# Shaping a nanobody against a bacterial nucleoside phosphorylase

The target is a bacterial pyrimidine/purine nucleoside phosphorylase. All structures and binding changes here are computed predictions, not experimental observations.

Target sequence: MIAVNEYFGGSVMSLGYTTAAGKSSVGVINEGEFEFGTSQHETMTLVEGQLEVLLPEAEAWQTYGPGEAFEVPAGASFQVKATAPVAYLCQYR

Starting nanobody: QVQLVESGGGLVQAGGSLRLSCAASGSIGPDHDNGWYRQAPGKERELVAAISSDGITNYADSVKGRFTISRDNAKNTVYLQMNSLKPEDTAVYYCNFKELWLDPDREIRKIYWGKGTPVTVSS

Structure prediction before any mutation:
């Protein structure tokens, strides 16, 4: 079953699904600043737009664009800033 | 639309006290964390004090024992009591609210920032 997730009145929206390799989601982060928590290890790949990201224990924000990816360990969190809508793929593996 | 308004800043002599307030206007969820940050000229923004949704507080070492964060949930307002102020406390102080949304798949916080209130501590 494809799950629809809506956060903060549509400020972030995603479609969750399961593959043979594990759980994934595709989503859009609208303009704003957010913090994402991780229960599993995640790889987030940008599809469209630019996202500023502060990874766990990082000292500086880094900008990611389409085709670029970053990893976050389980049990952590990361912060993001978007100045325009950003589309992503998130893999929980 | 949520807006955060800081107040209570200004000029104070060393050893003095100030009480900062940060009020949220608009609709914000009942579960949220709050923080006070500061940024001095030429420096990065740093955490000063934080209070979690369940009331657990955390302080930067440089302010521990002098500053107290508190919250009035009925007024959607967070406070920073700053005592024994030093010239090195001079900065623009920013508050934030982190509104929590939790579902089976994901924990996300939306972060709101105030515009900042300047604090100057003269020697």
């Amino acid at each position: 079953m494809i799950a629809v997730n809506e956060y903060f009145g549509g400020s972030v929206m995603s479609l969750g699904y399961t593959t043979a390799a594990g759980k994934s989601s595709v989503g859009v982060i609208n303009e704003g600043e957010f913090e994402f928590g991780t229960s599993q290890h995640e790889t987030m790949t940008l599809v469209e737009g630019q996202l500023e990201v502060l990874l766990p224990e990082a000292e500086a924000w880094q900008t990611y664009g389409p085709g670029e990816a970053f990893e976050v360990p389980a049990g952590a969190s990361f912060q993001v800033k978007a100045t325009a809508p950003v589309a992503y793929l998130c893999q929980y593996r | 639309q949520v807006q955060l308004v800081e107040s209570g800043g200004g000029l104070v002599q060393a050893g003095g006290s100030l009480r900062l307030s940060c009020a949220a206007s608009g609709s914000i969820g009942p579960d949220h964390d709050n923080g006070w940050y500061r940024q001095a000229p030429g420096k990065e923004r740093e955490l000063v004090a934080a209070i979690s949704s369940d009331g657990i507080t955390n302080y930067a070492d440089s302010v521990k024992g002098r500053f107290t964060i508190s919250r009035d949930n009925a007024k959607n307002t967070v406070y920073l009591q700053m005592n024994s102020l030093k010239p090195e406390d001079t900065a623009v102080y920013y508050c934030n609210f982190k509104e929590l949304w939790l579902d089976p798949d994901r924990e996300i916080r939306k972060i709101y920032w105030g515009k900042g209130t300047p604090v100057t501590v003269s020697s």

Numbering runs sequentially along each chain, without an antibody scheme. Residues numbered 98 and above are the nanobody's; lower numbers are the target's unless stated otherwise.

The starting design sits on the target mainly through CDR3. Glu107, Arg109 and Ile111 pair backbones with the target strand at Gly37, Glu35 and Glu33, while Ile108 rests among the aromatic rings of Tyr7, Phe8, Phe34 and Phe36. Each candidate is made from, and compared with, the best design so far, called the working design.

## D103Y + R106S + K110L + I111L

Problem: Asp103 hydrogen-bonds to Tyr7. Arg106 contacts Tyr7, Phe36, Gly37 and Tyr92 and forms a salt bridge with Glu42. Lys110 contacts Phe8, Ser11 and Phe34, and Ile111 lies against Glu33 and Phe34. Should you expect these changes to boost binding?

Solution: No, expect a large decline. No reliable pose emerges, so the cause is uncertain, though serine is too short to replace arginine's contacts.

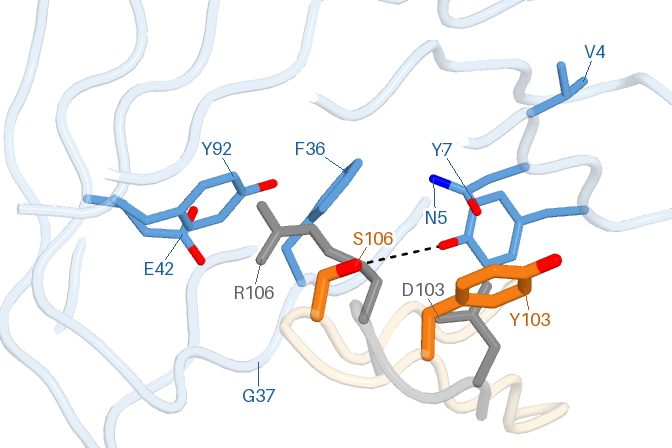
R106S and D103Y near target Tyr7, Phe36 and Glu42, with old side chains gray, new ones orange and target residues blue. Throughout, dashed lines are the polar contacts of just the one model drawn; the text follows the consensus of the predictions, so the two can differ.

## L100F + D105S + R106H + I108L

Problem: Leu100 grazes Phe8, Asp105 pairs with Lys23, Arg106 with Glu42, and Ile108 sits among the aromatics. True or false: this candidate is predicted to bind less tightly than the working design.

Solution: True, far less tightly. Its placement is too uncertain to assign contacts, but removing both charged partners may contribute.

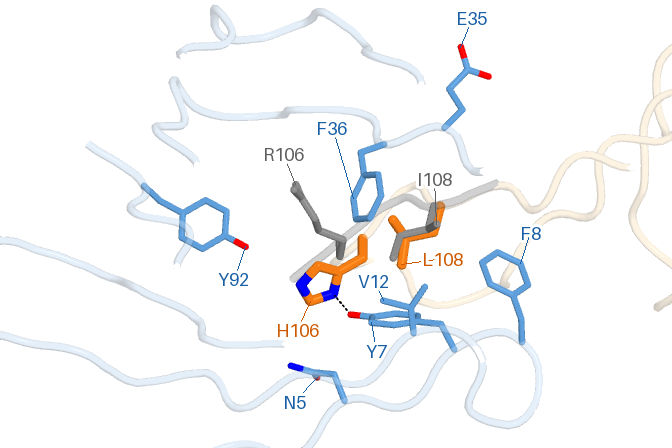
I108L and R106H near target Tyr7, Phe8, Phe36 and Tyr92.

## P30S + W101Q + D103T

Problem: The nanobody's Pro30, in CDR1, has no stable target contact. Trp101 lies against Tyr7 and Phe8, and Asp103 bonds to Tyr7. Is predicted binding gained or reduced?

Solution: Gained, and this becomes the working design. Gln101 keeps contact with Phe8 and hydrogen-bonds to its backbone. Thr103 both packs against and bonds to Asn5 and Tyr7, while Asp105 now reaches Asn5 and Tyr92. Ser30 makes no lasting contact, so the polar pair probably matters more, though neither is tested alone.

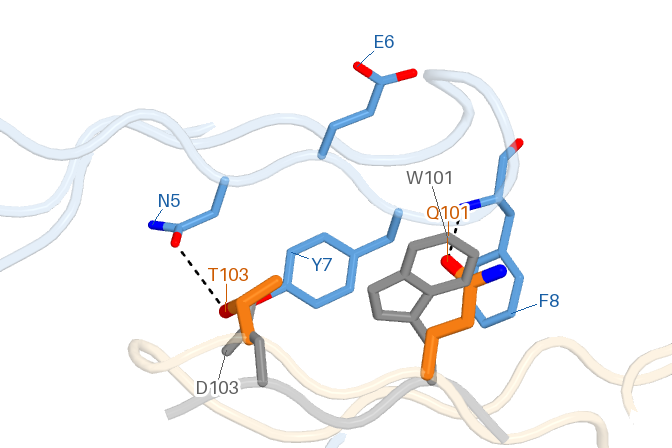
D103T and W101Q beside target Asn5, Tyr7 and Phe8.

## L100Y + Q101L + T103I

Problem: Leu100 brushes Phe8, Gln101 bonds to the Phe8 backbone, and Thr103 bonds to Asn5 and Tyr7. Do these changes make a better predicted binder?

Solution: No, a worse one. Leu101 and Ile103 still rest on Tyr7, but their side chains cannot hydrogen-bond, and Tyr100 finds no steady partner. This patch seems to need more than hydrophobic contact.

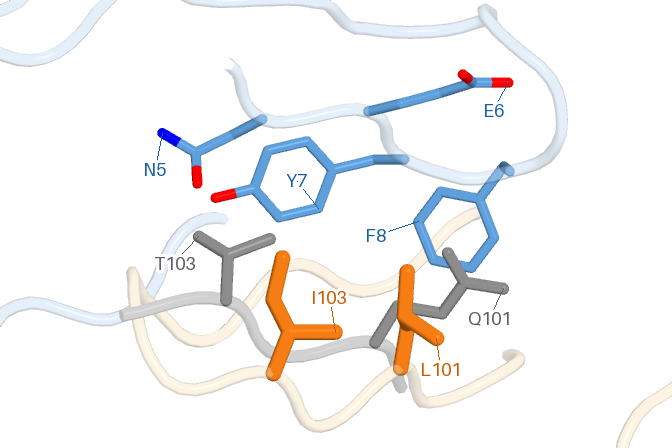
T103I and Q101L beside target Asn5, Tyr7 and Phe8.

## L100V + P104Y + I108H

Problem: Leu100 skims Phe8, and Pro104 skims Asn5 and Lys23. Ile108 nestles against Tyr7, Phe8, Val12, Phe34 and Phe36. Should you expect a boost in binding?

Solution: No, expect a steep decline. His108 bonds to the Gly37 backbone but loses Val12 and Phe34, and Thr103's hydrogen bonds disappear. A flat, polar ring probably fits this hydrophobic hollow poorly.

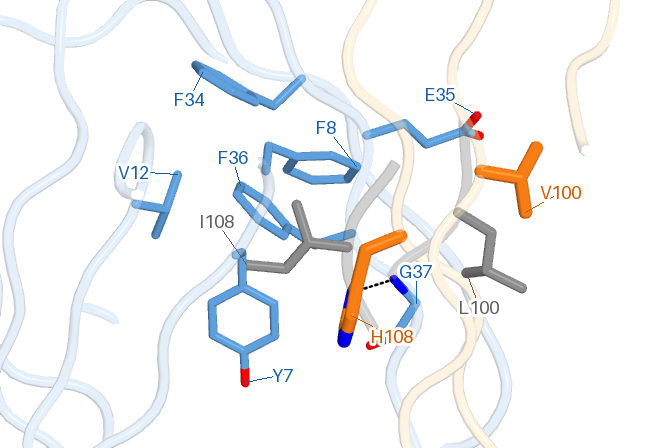
I108H and L100V with target Phe8, Val12, Phe34 and Phe36.

## P104L + R106Q + I111R

Problem: Pro104 makes only glancing contact. Arg106 pairs with Glu42, bonds to Gly37 and Tyr92, and leans on Phe36. Ile111 lies against Glu33 and Phe34. True or false: weaker binding is predicted.

Solution: True, much weaker. Gln106 keeps the same partners, but the salt bridge becomes a neutral hydrogen bond. Arg111 loses Phe34, and Asp105 loses Tyr92. Arginine's charge at 106 may matter, although these effects cannot be separated.

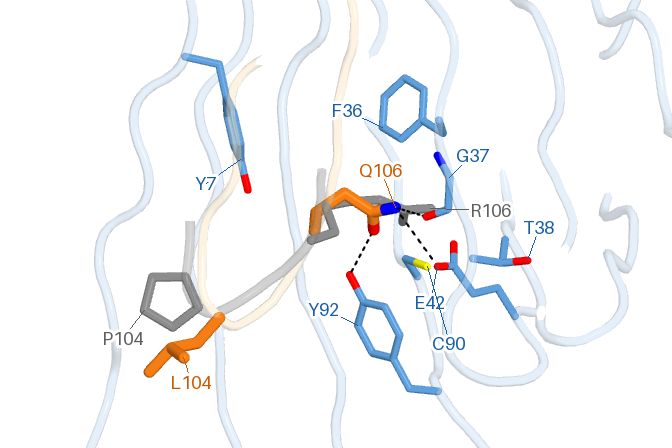
R106Q and P104L with target Phe36, Glu42 and Tyr92.

## K98H + L100E + T103S + R109Q

Problem: Lys98 and Arg109 form salt bridges with Glu35, Leu100 grazes Phe8, and Thr103 bonds to Asn5 and Tyr7. Is modelled binding gained or reduced?

Solution: Reduced. Ser103 preserves threonine's contacts, and Gln109 keeps the backbone pairing. However, Glu35 loses its salt bridges with nothing in their place, and Asp105 lets go of Tyr92; either could explain the decline.

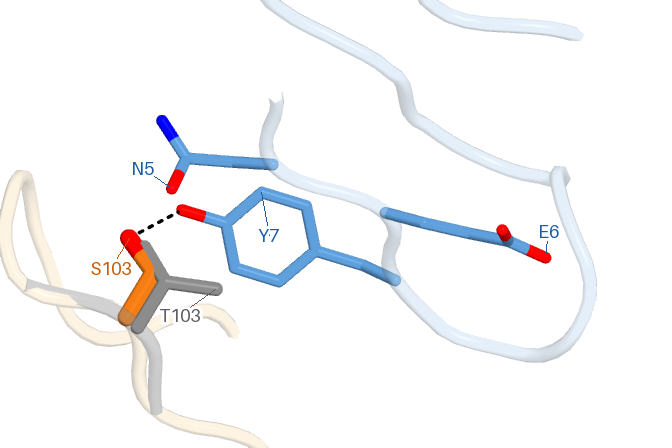
T103S beside target Asn5, Glu6 and Tyr7.

## K98A + D105L + R106M + I111K

Problem: Lys98 pairs with Glu35, Asp105 contacts Asn5 and Tyr92, Arg106 pairs with Glu42, and Ile111 touches Glu33 and Phe34. Is this candidate predicted to be a better binder?

Solution: No, a far worse one. Met106 lies against Tyr7 and Phe36 without arginine's polar bonds, Leu105 hardly reaches Asn5, and Ala98 loses Glu35. Lys111 gains a bond to Gln79, apparently too little to compensate.

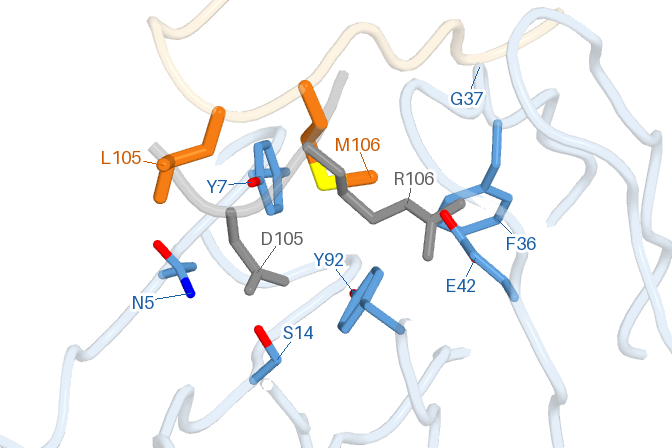
R106M and D105L near target Asn5, Phe36, Glu42 and Tyr92.

## D31Y + T57I + L102E + E107I

Problem: The nanobody's Asp31 (CDR1) and Thr57 (CDR2) have no stable target contacts. Leu102 brushes Tyr7, and Glu107 pairs backbones with Gly37. Should you expect binding to rise?

Solution: No, expect essentially no change, so the working design stays. Ile107 keeps the backbone bond, and the other new residues make no lasting contact. The side chain at 107 seems to matter little.

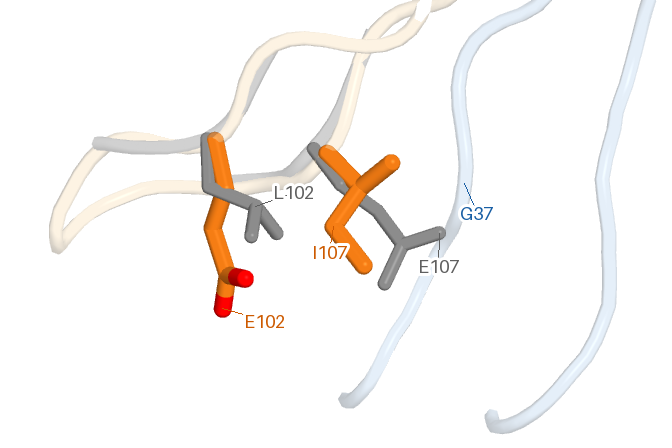
E107I and L102E, with target Gly37.

## K98T + Q101N + R106G + I108V

Problem: Lys98 pairs with Glu35, Gln101 bonds to the Phe8 backbone, Arg106 reaches Glu42 and Tyr92, and Ile108 fills the aromatic hollow. True or false: the candidate is expected to bind less tightly.

Solution: True, by a wide margin. Thr98 loses Glu35, Asn101 misses the backbone bond, Gly106 has no side chain to offer, and Val108 retains only Phe8 and Phe36. The smaller residues probably leave the interface underfilled.

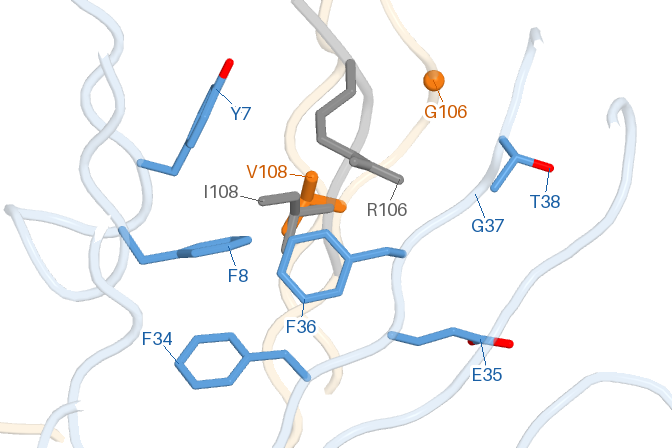
I108V and R106G near target Tyr7, Phe8, Phe34 and Phe36.

## L102E + P104E + E107A + I111Y

Problem: Leu102 and Pro104 only skim the target. Glu107 pairs backbones with Gly37, and Ile111 does so with Glu33 while resting against it and Phe34. Is predicted binding gained or reduced?

Solution: Gained, and these changes are carried forward. The backbone bonds survive, while Tyr111 lies against Glu33, Glu35 and Gln79 and hydrogen-bonds to the latter two. Lys98's salt bridge to Glu35 is lost. Since the new glutamates make little contact, tyrosine is the likeliest contributor, though it is not isolated.

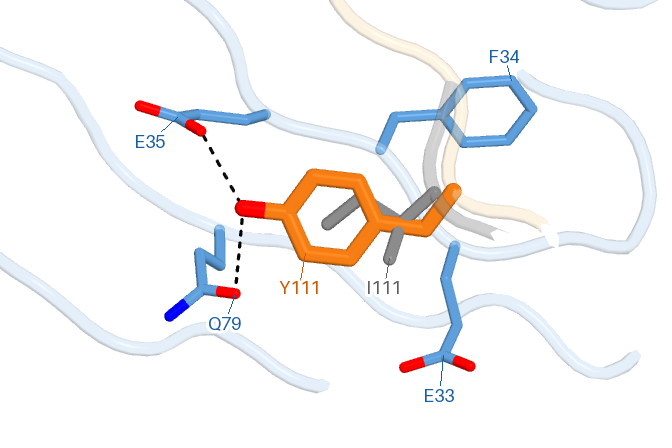
I111Y beside target Glu33, Phe34, Glu35 and Gln79.

## Q101P + D105G + I108M + Y111F

Problem: Gln101 bonds to the Phe8 backbone, Asp105 to Ser14 and Tyr92, and Tyr111 to Glu35 and Gln79. Ile108 occupies the hollow. Do these changes make a better predicted binder?

Solution: No, a much worse one. Pro101, Gly105 and Phe111 lose those hydrogen bonds, and Met108 misses Phe34. Much of the packing remains, which suggests that packing alone is insufficient.

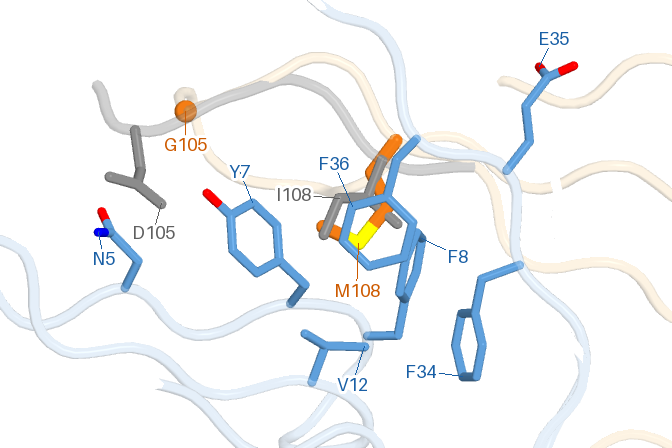
I108M and D105G near target Asn5, Tyr7, Phe34 and Phe36.

## E104G + D105S + A107S + R109Y

Problem: Glu104 grazes Asn5, and Asp105 bonds to Ser14 and Tyr92. Ala107 and Arg109 pair backbones with Gly37 and Glu35. Should you expect a boost in binding?

Solution: No, expect a decline. Ser107 and Tyr109 preserve the strand pairing, but Ser105 seems too short to replace aspartate's bonds. Gly104 may also loosen the loop.

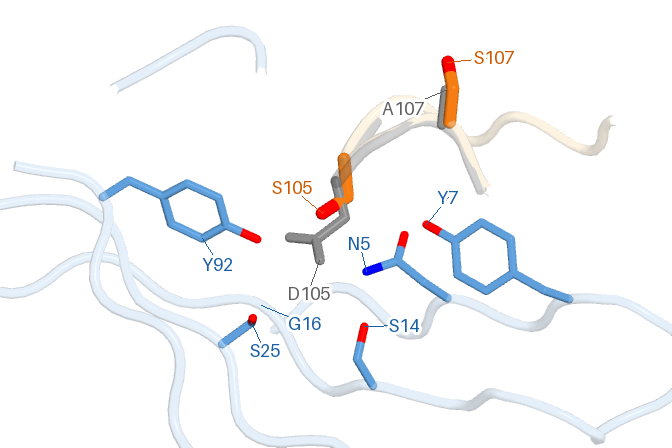
D105S and A107S with target Asn5, Ser14 and Tyr92.

## Q101N + R109H + K110I + Y111H

Problem: Gln101 bonds to Phe8, and Arg109 lies along Glu35. Lys110 rests on Phe8 and Phe34 and bonds to Ser11, while Tyr111 reaches Glu35 and Gln79. True or false: binding is predicted to weaken.

Solution: True, greatly. Asn101 keeps the Phe8 bond this time, but Ile110 loses Ser11, and both histidines retain only backbone pairing. The strand probably needs side-chain support as well.

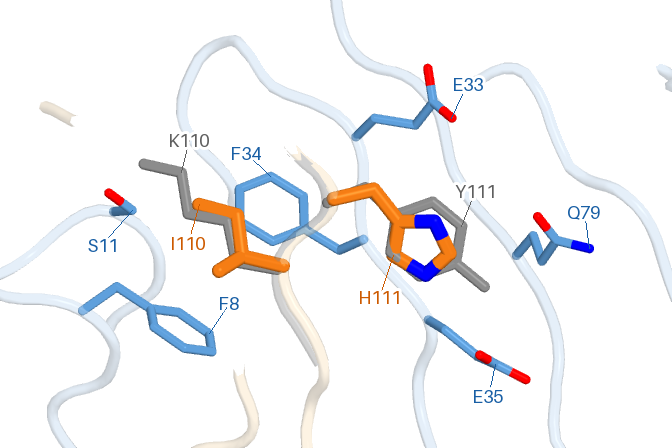
K110I and Y111H beside target Phe8, Ser11, Glu35 and Gln79.

## H32R + N34D + S52T + S53P

Problem: The nanobody's His32 and Asn34 (CDR1) and Ser52 and Ser53 (CDR2) have no stable target contacts. Is computed binding gained or reduced?

Solution: Gained, making this the working design. None of the new residues settles against the target, so their contacts do not explain the result. An indirect effect on loop shape is possible.

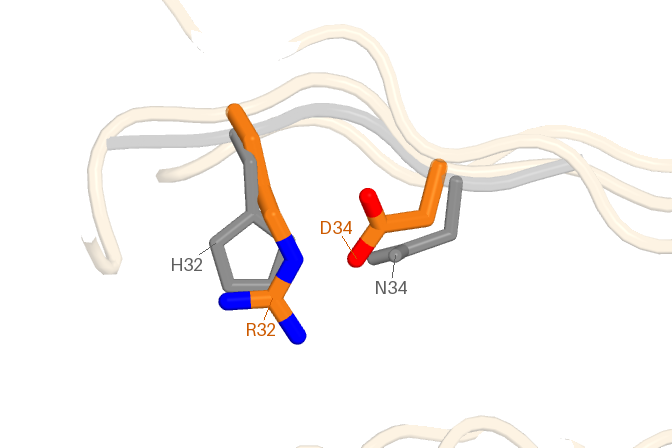
H32R and N34D, with no target residue close enough to draw.

## L100P + T103P + R106D + R109G

Problem: Leu100 brushes Phe8, Thr103 bonds to Asn5 and Tyr7, Arg106 pairs with Glu42, and Arg109 pairs backbones with Glu35. Is a better binder predicted?

Solution: No, a far worse one, with no dependable pose. Prolines may distort the loop, glycine may destabilize the strand, and Asp106 would bring negative charge toward Glu42.

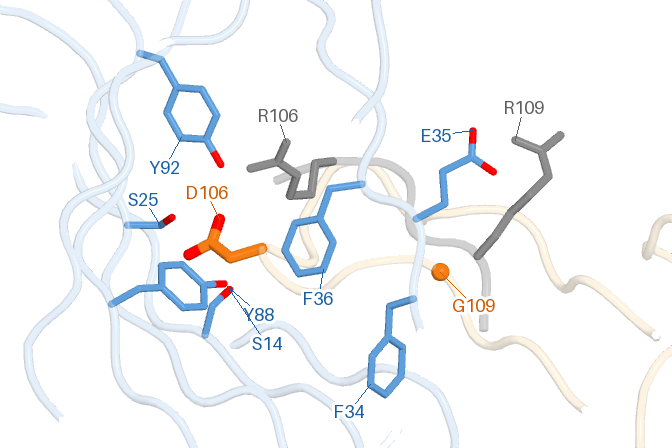
R106D and R109G, laid onto the working design's pose, with target Glu35, Phe36 and Tyr92.

## E99W + Q101F + D105T + R106L

Problem: Glu99 rests on Phe8, and Gln101 bonds to its backbone. Asp105 engages Ser14, Lys23 and Tyr92, and Arg106 engages Gly37, Glu42 and Tyr92. Should you expect tighter binding?

Solution: No, expect a large decline. Trp99 and Phe101 lie against Phe8, Leu106 touches only Tyr7, and Thr105 shifts to a backbone bond with Ser39. The added hydrophobic surface apparently cannot replace the polar network.

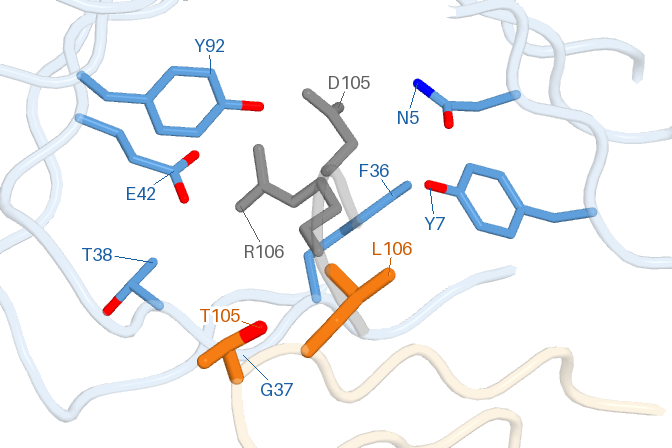
R106L and D105T near target Tyr7, Glu42 and Tyr92.

## E102A + R106E + R109Y + Y111I

Problem: Glu102 skims Tyr7, Arg106 pairs with Glu42, Arg109 lies along Glu35, and Tyr111 contacts Glu33, Glu35 and Gln79. True or false: this candidate is modelled as binding less tightly.

Solution: True. Glu106 keeps only a contact with Tyr7, and Ile111 exchanges Glu35 and Gln79 for Phe34. Lost polar bonds are a plausible cause, but the contacts do not explain why this charge reversal fares less badly than other replacements of Arg106.

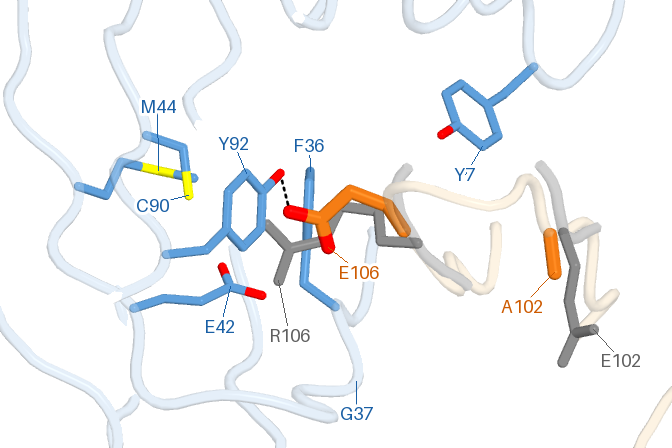
R106E and E102A with target Tyr7, Phe36, Glu42 and Tyr92.

## E99A + E102Q + D105E + Y112R

Problem: Glu99 rests on Phe8, Glu102 grazes Tyr7, and Tyr112 grazes Phe8. Asp105 engages Asn5, Ser14, Lys23 and Tyr92. Is predicted binding gained or reduced?

Solution: Reduced. Glu105 bonds to Asn5, Tyr7 and Ser14 but loses Lys23 and Tyr92, while Thr103 loses Asn5. Ala99 and Arg112 offer Phe8 little. Length, as well as charge, appears to matter at 105.

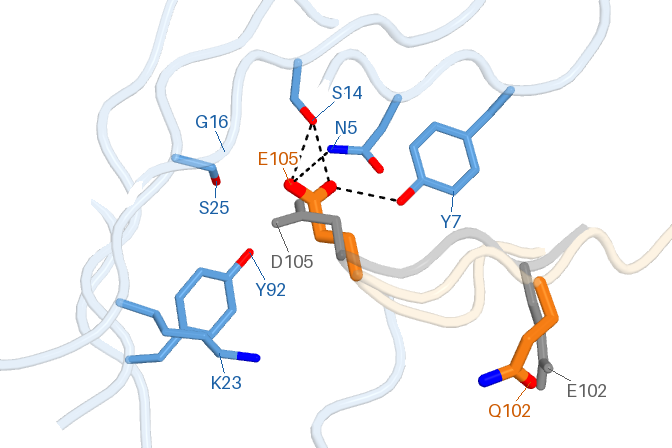
D105E and E102Q with target Asn5, Ser14, Lys23 and Tyr92.

## The final design

The best design carries P30S + W101Q + D103T, then L102E + P104E + E107A + I111Y, then H32R + N34D + S52T + S53P. It is predicted to bind far better than the starting design, with a confidently modelled interface.

Final nanobody: QVQLVESGGGLVQAGGSLRLSCAASGSIGSDRDDGWYRQAPGKERELVAAITPDGITNYADSVKGRFTISRDNAKNTVYLQMNSLKPEDTAVYYCNFKELQETEDRAIRKYYWGKGTPVTVSS

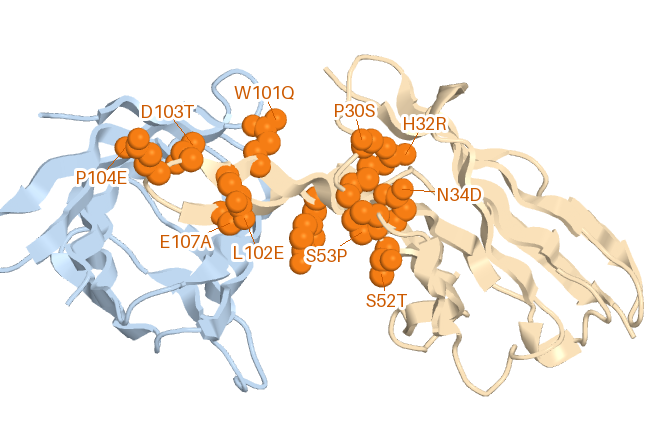
The final complex, with the target pale blue, the nanobody pale orange and side chains that differ from the start as orange spheres.

## What this target wants from a binder

The predictions favor a CDR3 whose positions 107, 109 and 111 pair backbones with target Gly37, Glu35 and Glu33. Position 107 tolerates varied side chains, while tyrosine at 111 adds contact with Glu35 and Gln79. Isoleucine suits 108, among the target's aromatic rings, and lysine at 110 combines packing on Phe8 and Phe34 with a bond to Ser11.

The preceding stretch favors precise polar chemistry: glutamine at 101 for the Phe8 backbone, a small hydroxyl-bearing residue at 103 for Asn5 and Tyr7, aspartate at 105 for Ser14, Lys23 and Tyr92, and arginine at 106 for Gly37, Glu42 and Tyr92.

Because changes come in groups, these preferences are inferences. Still, every candidate that replaces Asp105, Arg106 or Ile108 is predicted to bind worse. The predictions favor keeping those residues, and avoiding swaps that shrink well-packed side chains or trade hydrogen bonds for hydrophobic bulk.